Designing a minibinder against a YdhG-like domain-containing protein

The target is a YdhG-like domain-containing protein from Parapedobacter.

Target sequence: MESAKKTSFNNVDEYLASVADAKQRSILERVRTTIKRTVPDAEETISYQMPAYRYHGILLYFAAWKNHWGLYPASNSIKETFRDELAHYKQTKGAIQFPWDDPFPDALLIKLIKKRVEENRTATQVNGAANFKTKK

Starting binder sequence: SLEEILADYTLLESATNEEEGYTRYIYRKDEPDGTYYLLVIEYDGKYYLLYSGPDDRNIEDMADDIASYVVNSQ

Structure prediction before any mutation:
Amino acid sequence: MESAKKTSFNNVDEYLASVADAKQRSILERVRTTIKRTVPDAEETISYQMPAYRYHGILLYFAAWKNHWGLYPASNSIKETFRDELAHYKQTKGAIQFPWDDPFPDALLIKLIKKRVEENRTATQVNGAANFKTKK
Amino acid sequence: SLEEILADYTLLESATNEEEGYTRYIYRKDEPDGTYYLLVIEYDGKYYLLYSGPDDRNIEDMADDIASYVVNSQ
């Protein structure tokens, strides 16, 4: 058997090609497009065999699972800020789970992406201050 | 070989999921350009290796989701 479930996708195109269900693949292409449109300067890469985006550090991952696609990371700040909007979705420690059959969450996804951008920009500034203050 | 790949890594943690039959390991390697992580999933006598980019420690919150997907895709 060739490595159909291989652990080394080289890019997001290869990852998406491995998603056999055409509807699921189309949904993930829409996730990809939304991220790239919202943050044009983000670097698209693969990390842990998942599509990943870097913008002042790790911005987001997404992945296809059996019954949903997942968006990572879902920080406590994200969960608190969007508590009402996220009430209808299952959440793990690190993920928000979006069922394949739900309507695509256009507006919410954009808000989540922008919140992650702000968190990364703030963390970059705080890390500089924290490095200064970590003289223990 | 797995031993050669892991030679430069330090094991951070491992956990066994008895119900799904896997053990997963999180390894760390320090390089001049950052800290790299490696998720190793042991299942049915095989090892699956998933590499990070630099300074990507989110794996602690994702490892079991990934491992479950890998083993249920076999």
């Amino acid at each position: 058997m060739e490595s159909a479930k291989k652990t080394s996708f080289n890019n997001v195109d290869e990852y998406l090609a491995s998603v056999a269900d055409a509807k699921q693949r189309s949904i993930l292409e829409r996730v990809r497009t939304t991220i790239k449109r919202t943050v044009p300067d983000a670097e698209e890469t693969i990390s842990y065999q998942m599509p990943a985006y870097r913008y002042h550090g790790i911005l987001l991952y997404f992945a296809a699972w059996k019954n949903h696609w997942g968006l990572y990371p879902a920080s406590n700040s994200i969960k608190e800020t969007f508590r009402d909007e996220l009430a209808h979705y299952k959440q793990t420690k690190g993920a928000i789970q979006f069922p394949w059959d739900d309507p695509f969450p256009d507006a919410l996804l954009i808000k989540l992406i922008k919140k992650r951008v702000e968190e990364n920009r703030t963390a970059t500034q705080v890390n500089g201050a924290a490095n200064f203050k970590t003289k223990k | 070989s797995l031993e050669e790949i892991l030679a430069d890594y330090t094991l951070l943690e491992s956990a066994t999921n008895e119900e799904e039959g896997y053990t997963r390991y999180i390894y760390r390697k320090d390089e001049p350009d950052g800290t790299y992580y490696l998720l190793v999933i042991e299942y049915d006598g095989k090892y699956y290796l998933l590499y990070s980019g630099p300074d990507d420690r989110n794996i602690e919150d994702m490892a079991d989701d990934i491992a479950s997907y890998v083993v249920n895709s076999q």

Every structure and outcome below reflects how a structure prediction model sees the interface, and none was measured in a lab.

1. What does Ser52→Phe/Ile66→Asn do to the starting binder? Prediction: a large loss of affinity. In the start, loop residue Ser52 rests against target Tyr48, and Ile66 on helix 2 touches target Tyr48 and Met50. The variant cannot be placed reliably on the target. Crowding by phenylalanine or a polar amide in a greasy patch could be responsible. The start remains the current lead.

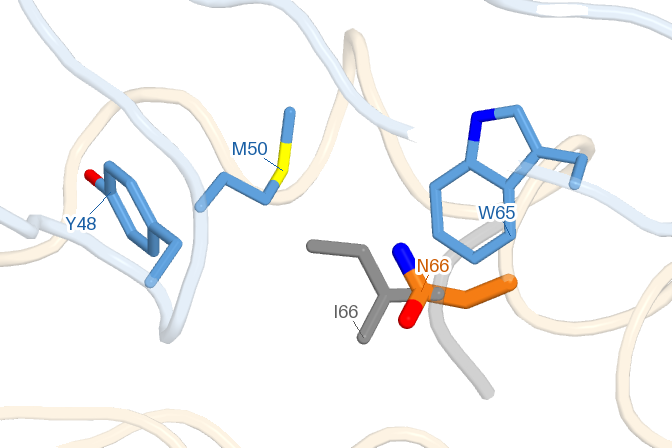
Ile66→Asn, with the old side chain gray, the new one orange, and target Tyr48, Met50 and Trp65 blue. Only one of the repeated predictions is pictured each time, with dashes for its possible hydrogen bonds; the text counts only contacts that most of the models share.

2. How does Tyr37→Phe/Ile59→Val compare? Prediction: affinity is essentially unchanged. On strand 3, Phe37 only grazes target Tyr48, which the tyrosine lay against, while Val59 on helix 2 keeps isoleucine's contact with that ring. Binder Leu39 now touches it too, perhaps compensating. Neither swap is kept.

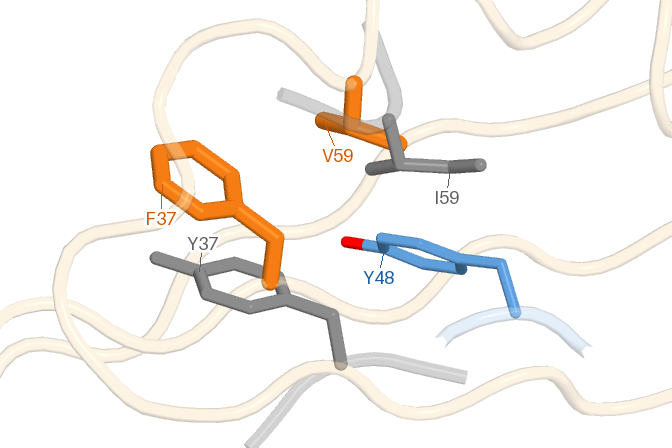
Ile59→Val and Tyr37→Phe beside target Tyr48.

3. What follows from Tyr51→Phe, which removes a hydroxyl on strand 4? Prediction: the swap is harmless but brings no gain. Both residues form a backbone-to-backbone hydrogen bond with target Tyr48, a link that does not use the hydroxyl. The current lead stands.

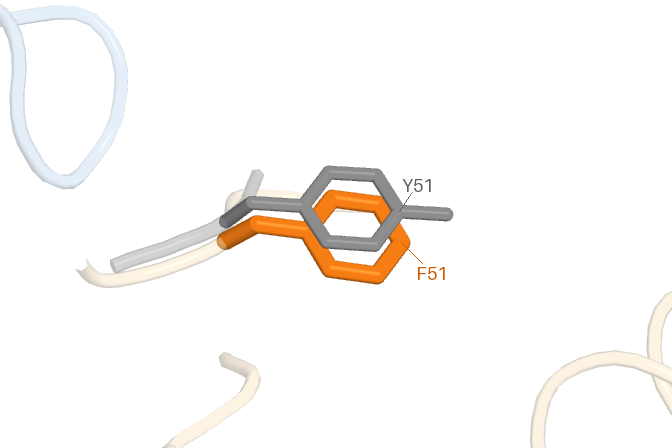
Tyr51→Phe, with no target residue near enough to draw.

4. What about Leu50→Ile/Asp61→Leu? Prediction: no appreciable change. Ile50 on strand 4 sits against target Tyr48 and Gln49 as leucine did. Leu61 on helix 2 still touches target Lys93 but gives up aspartate's salt bridge to it, suggesting that this charge pair contributes little. The swaps are set aside.

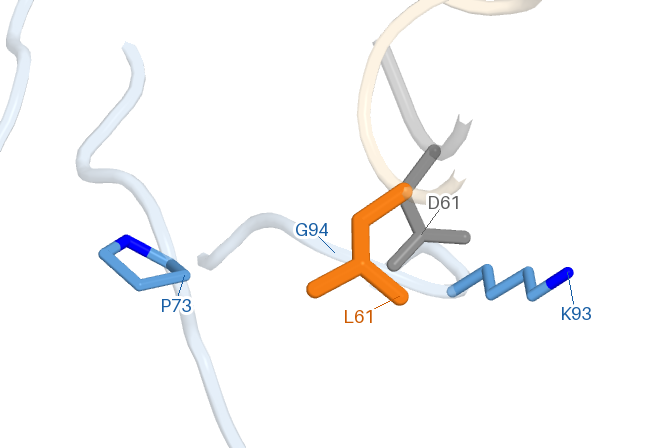
Asp61→Leu near target Pro73, Lys93 and Gly94.

5. Where does Tyr51→Pro/Tyr69→Asp take the binder? Prediction: affinity increases greatly. Pro51 retains the backbone bond to target Tyr48 and adds contact with target Gln49. On helix 2, Tyr69 simply leaned on target Trp65, whereas Asp69 also hydrogen-bonds to target Trp65, His68 and Tyr72. These ring donors suit a carboxylate, a plausible source of the gain, although the swaps are not separated here.

Nearby, binder Asp65 trades its bond to target Tyr72 for one to the Gly94 backbone. Binder Val70 and Ser73 reach target Trp65 and Lys66, respectively, and binder Asp61 loses its salt bridge. This design becomes the current lead.

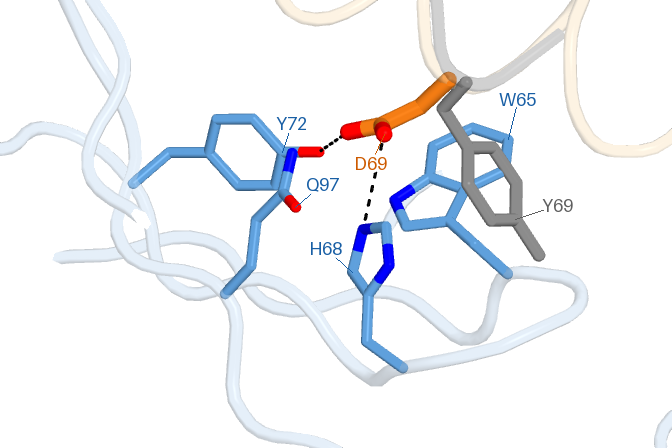
Tyr69→Asp among target Trp65, His68, Tyr72 and Gln97, with the old binder laid onto the new pose.

6. What happens with Asp61→Phe alone? Prediction: a gain in affinity. The aspartate now scarcely reaches target Lys93 and Gly94, while phenylalanine lies against both and against target Pro73 and Phe132. A broad nonpolar ring probably covers this surface better than a short, charged group. Phe61 joins the current lead.

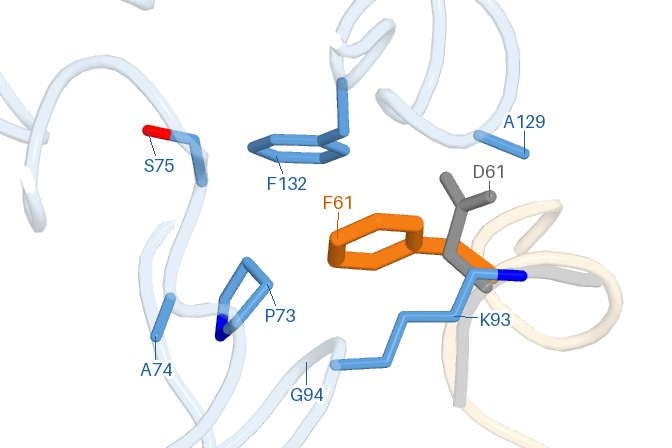
Asp61→Phe with target residues including Pro73, Lys93, Gly94 and Phe132.

7. How does Asp65→Trp fare, one helical turn along? Prediction: affinity decreases sharply. Asp65 hydrogen-bonds to target Thr92 and the backbone of Lys93 and Gly94. Tryptophan touches the last two but makes none of these bonds. The binder also shifts, losing contacts that include Phe61 with target Pro73. This target loop appears to need a compact hydrogen-bond acceptor, and Asp65 stays.

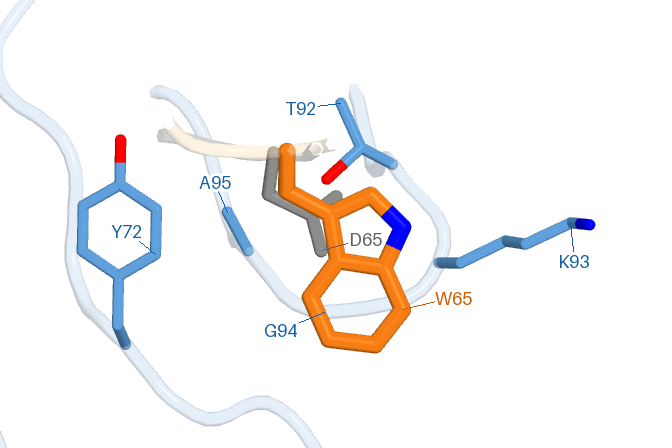
Asp65→Trp beside target Tyr72, Thr92, Lys93, Gly94 and Ala95.

8. What is the effect of Asp55→Leu/Arg57→Lys? Prediction: the pair is harmful. Neither Asp55 in the loop nor Arg57 on helix 2 has a consistent target contact. Afterward, Leu55 just brushes target Arg54, and Lys57 still has no partner. Binder Met62 loses touch with target Tyr72, but the contacts do not clearly explain the decline. Both swaps are dropped.

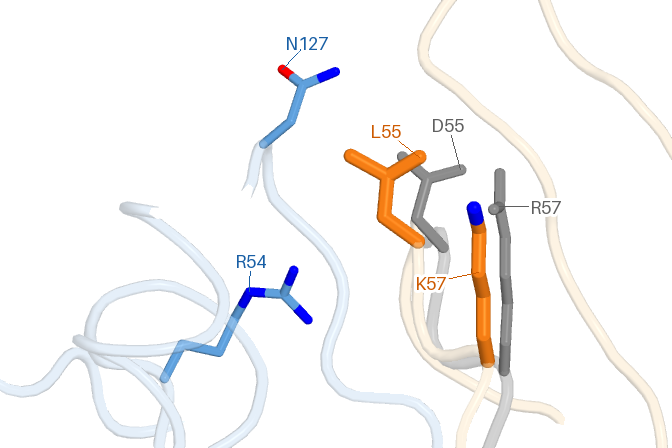
Arg57→Lys and Asp55→Leu with target Arg54 and Asn127.

9. What comes of Ser52→Asn/Asp69→Glu? Prediction: a large loss. Asn52 meets target Tyr48 as serine did. Glu69 keeps the hydrogen bond to target His68 but exchanges those to Trp65 and Tyr72 for one to Gln97, and binder Ser73 loses its bond to target Lys66. The longer acid may overshoot the site, though Asn52 could share the blame. The current lead is unchanged.

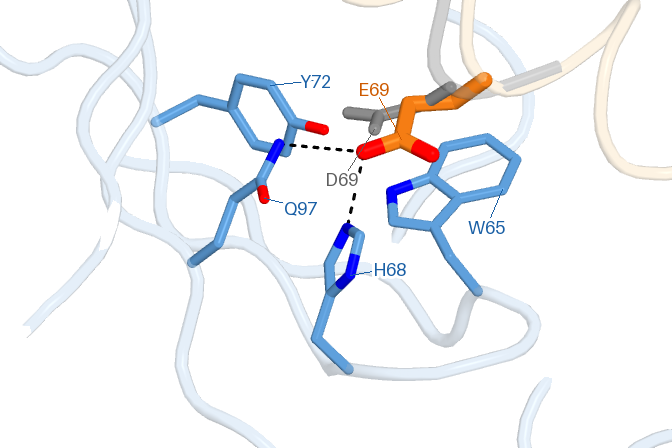
Asp69→Glu among target Trp65, His68, Tyr72 and Gln97.

10. How does strand 4 respond to Leu50→His/Pro51→Asn? Prediction: affinity stays about level. His50 preserves leucine's contact with target Tyr48 and adds a hydrogen bond to its backbone. Asn51 keeps proline's backbone link and bonds to target Gln49. The new bonds may only repay the cost of drawing polar groups out of water. Neither swap is carried forward.

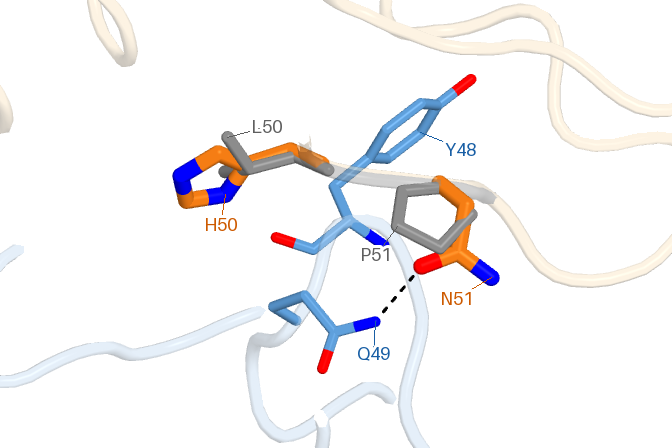
Pro51→Asn and Leu50→His next to target Tyr48 and Gln49.

11. What if helix 2 takes Phe61→Asp/Ser73→Asp? Prediction: affinity decreases. Asp61 gives up the ring's contacts with target Pro73 and Phe132 and only skims Lys93 and Gly94. Asp73 keeps serine's bond to the target Lys66 backbone, while its packing moves to target Trp65. Given design 6, removing the ring is the likelier cause. Phe61 and Ser73 remain.

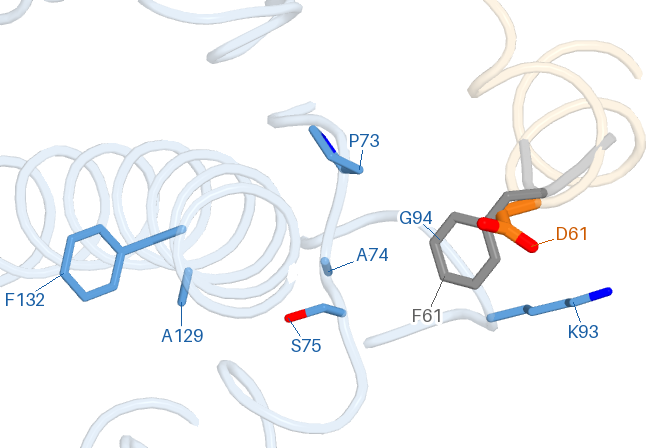
Phe61→Asp with target residues including Pro73, Lys93, Gly94 and Phe132.

12. How does Asp56→Pro/Asp65→Leu turn out? Prediction: the swaps are very harmful. In the current lead, loop residue Asp56 hydrogen-bonds to target Ser47 and Tyr61 and, through its backbone, to Tyr48, while Asp65 holds the target's Thr92 loop. No trustworthy binding arrangement emerges for the variant. Neither new side chain can hydrogen-bond, and proline also lacks a backbone NH, so either swap could be costly. Both are discarded.

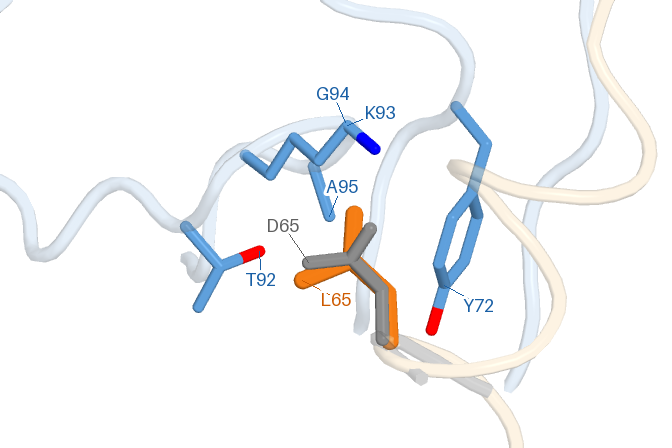
Asp65→Leu near target Tyr72 and Thr92 through Ala95, with the variant laid onto the earlier design's pose.

13. What does Pro54→Trp do in the binder's loop? Prediction: a loss of affinity. Pro54 makes a backbone hydrogen bond to target Arg54. Tryptophan instead spreads over target Thr45, Ala52, Tyr53, Arg54 and Ile58, and binder Asn58 loses its bond and packing with target Tyr61. The added surface apparently does not make up for the lost bonds or proline's rigidity. Pro54 is retained.

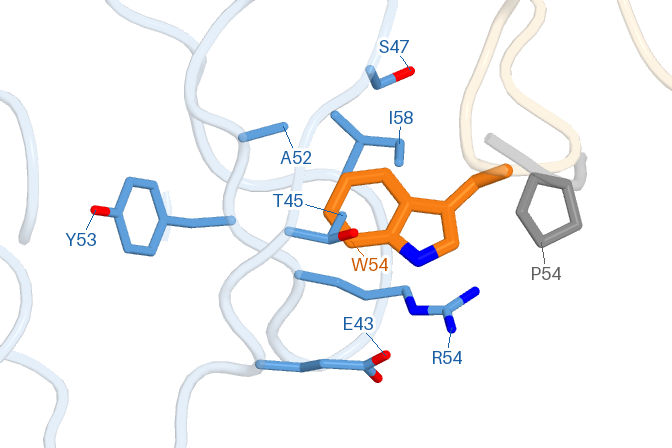
Pro54→Trp with target residues including Thr45, Ala52, Tyr53, Arg54 and Ile58.

14. How about Phe61→Ile/Asp65→Glu? Prediction: affinity decreases. Of the ring's contacts, Ile61 keeps only a faint touch on target Gly94. Glu65 still bonds to target Thr92 but no longer to the Lys93 and Gly94 backbone, and binder Asp69 loses its bond to target His68. Preserving greasiness and charge seems insufficient when the shapes change. The current lead holds.

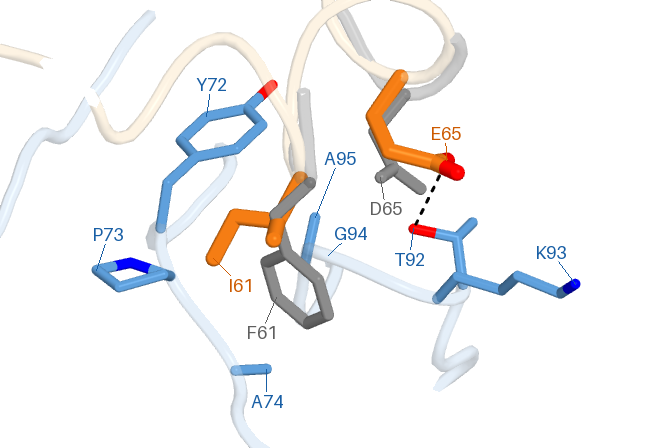
Asp65→Glu and Phe61→Ile near target Tyr72 through Ala74 and Thr92 through Ala95.

15. What results from Leu50→Phe/Glu60→Phe? Prediction: the pair is helpful. Leu50 touches target Tyr48, and Phe50 reaches target Gln49 as well. On helix 2, Glu60 has no lasting partner, whereas Phe60 lies against Thr134 and Lys136 at the target's C-terminal end. Either ring could help by burying more surface, even though binder Ile66 loses contact with target Met50. Both swaps enter the current lead.

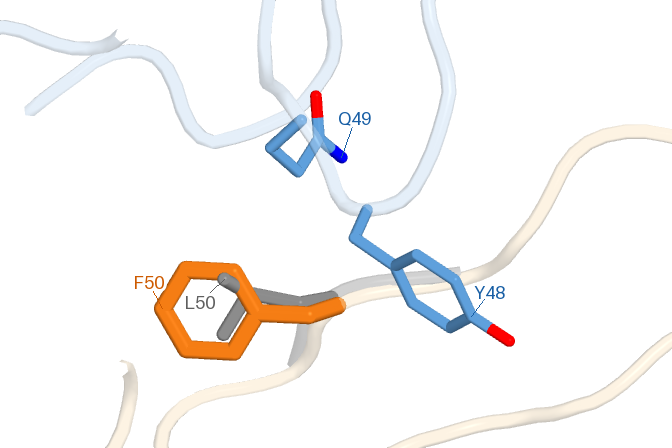
Leu50→Phe beside target Tyr48 and Gln49.

16. How does the loop take Ser52→Leu/Asp56→Val? Prediction: affinity decreases steeply. Both original residues sit against target Tyr48, with Asp56 also bonding to target Ser47 and Tyr61. The variant's placement is too uncertain to read new contacts. Valine cannot supply those side-chain bonds, and leucine may crowd the space around Tyr48, but their shares are unknown. Neither is adopted.

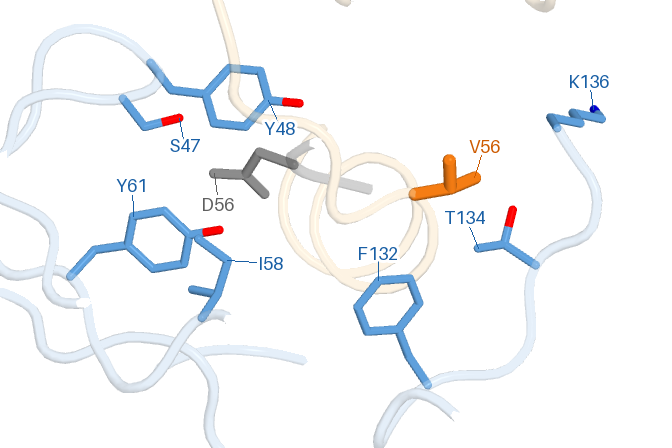
Asp56→Val near target Ser47, Tyr48, Ile58 and Tyr61, with the variant laid onto the earlier design's pose.

17. What does Asp69→Phe do by itself? Prediction: a large loss. Phenylalanine still touches target Trp65 but forfeits the hydrogen bonds to Trp65, His68 and Tyr72. Binder Phe61 also slips away from target Pro73, Ala74 and Gly94. This single swap supports the reading of design 5: the aromatic cluster seems to favor a hydrogen-bond partner over another ring. Asp69 stays.

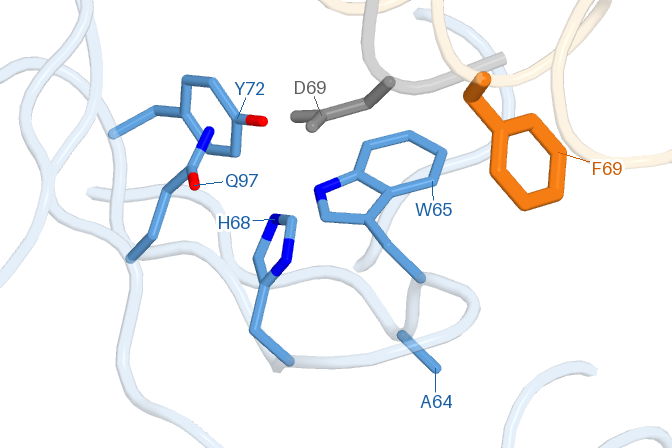
Asp69→Phe among target Ala64, Trp65, His68, Tyr72 and Gln97.

18. Where does Ile59→Asp/Phe61→Asn land? Prediction: the combination is strongly harmful. Asp59 keeps isoleucine's contact with target Tyr48 and bonds to target Tyr61, which binder Asn58 releases. Asn61 hardly reaches target Lys93 and loses the ring's other contacts. Burying a charge between tyrosines and uncovering the target's Pro73 patch may both contribute. The swaps are not kept.

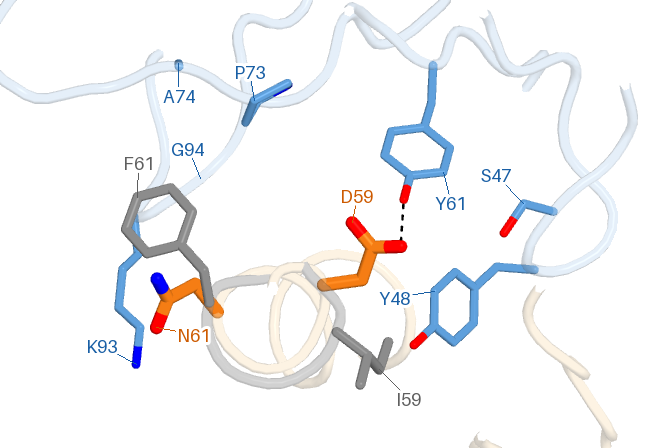
Phe61→Asn and Ile59→Asp with target residues including Tyr48, Tyr61, Pro73 and Lys93.

19. What changes with Ala7→Lys/Phe50→Leu? Prediction: affinity is much the same. Position 7 on helix 1 makes no persistent target contact with either side chain. Leu50 touches target Tyr48 and Gln49 as phenylalanine did, and binder Ile66 regains target Met50. This hints that Phe60 mattered more in design 15, although it is never tested alone. The current lead stays as it is.

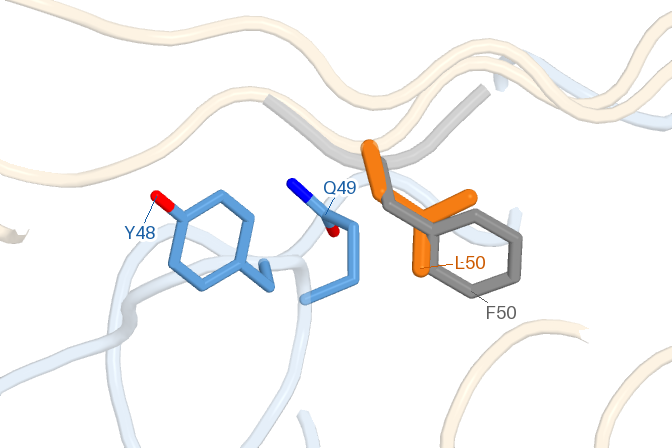
Phe50→Leu beside target Tyr48 and Gln49.

The best overall is design 15, which carries Leu50→Phe/Tyr51→Pro/Glu60→Phe/Asp61→Phe/Tyr69→Asp. Its predicted affinity is far above that of the start, and its interface is modelled with confidence.

Final binder sequence: SLEEILADYTLLESATNEEEGYTRYIYRKDEPDGTYYLLVIEYDGKYYLFPSGPDDRNIFFMADDIASDVVNSQ

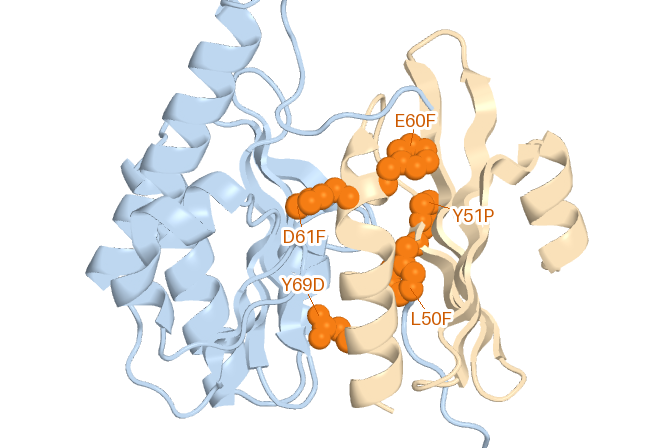
The whole final complex, with the target pale blue, the binder pale orange, and side chains that differ from the start as orange spheres.

What does this target want from a binder? The predictions favor short acids at binder positions 65 and 69: Asp65 for target Thr92 and the adjoining loop backbone, and Asp69 for target Trp65, His68 and Tyr72. They also favor an aromatic ring at position 61, lying over target Pro73, Lys93 and Gly94. Single swaps support all three choices. Another ring at position 60, facing the target's C-terminal end, probably helps.

Around target Tyr48 and Tyr61, the predictions favor keeping binder Asp56, a small Ser52, and nonpolar side chains at 59 and 66, though that evidence comes from paired swaps. Binder Met62 also lies against both tyrosines but is untested. Positions 50 and 51 are more forgiving, with the variants there preserving both packing and the backbone bond to target Tyr48.

The changes to avoid are large rings at binder positions 65 and 69 and tryptophan in place of Pro54. Designs that lengthen Asp65 or Asp69 to glutamate, make position 56 nonpolar, or put a charge at 59 also lose predicted affinity, each alongside another swap. Added contacts seem most useful when they leave the hydrogen bonds of the binder's loop and helix 2 in place.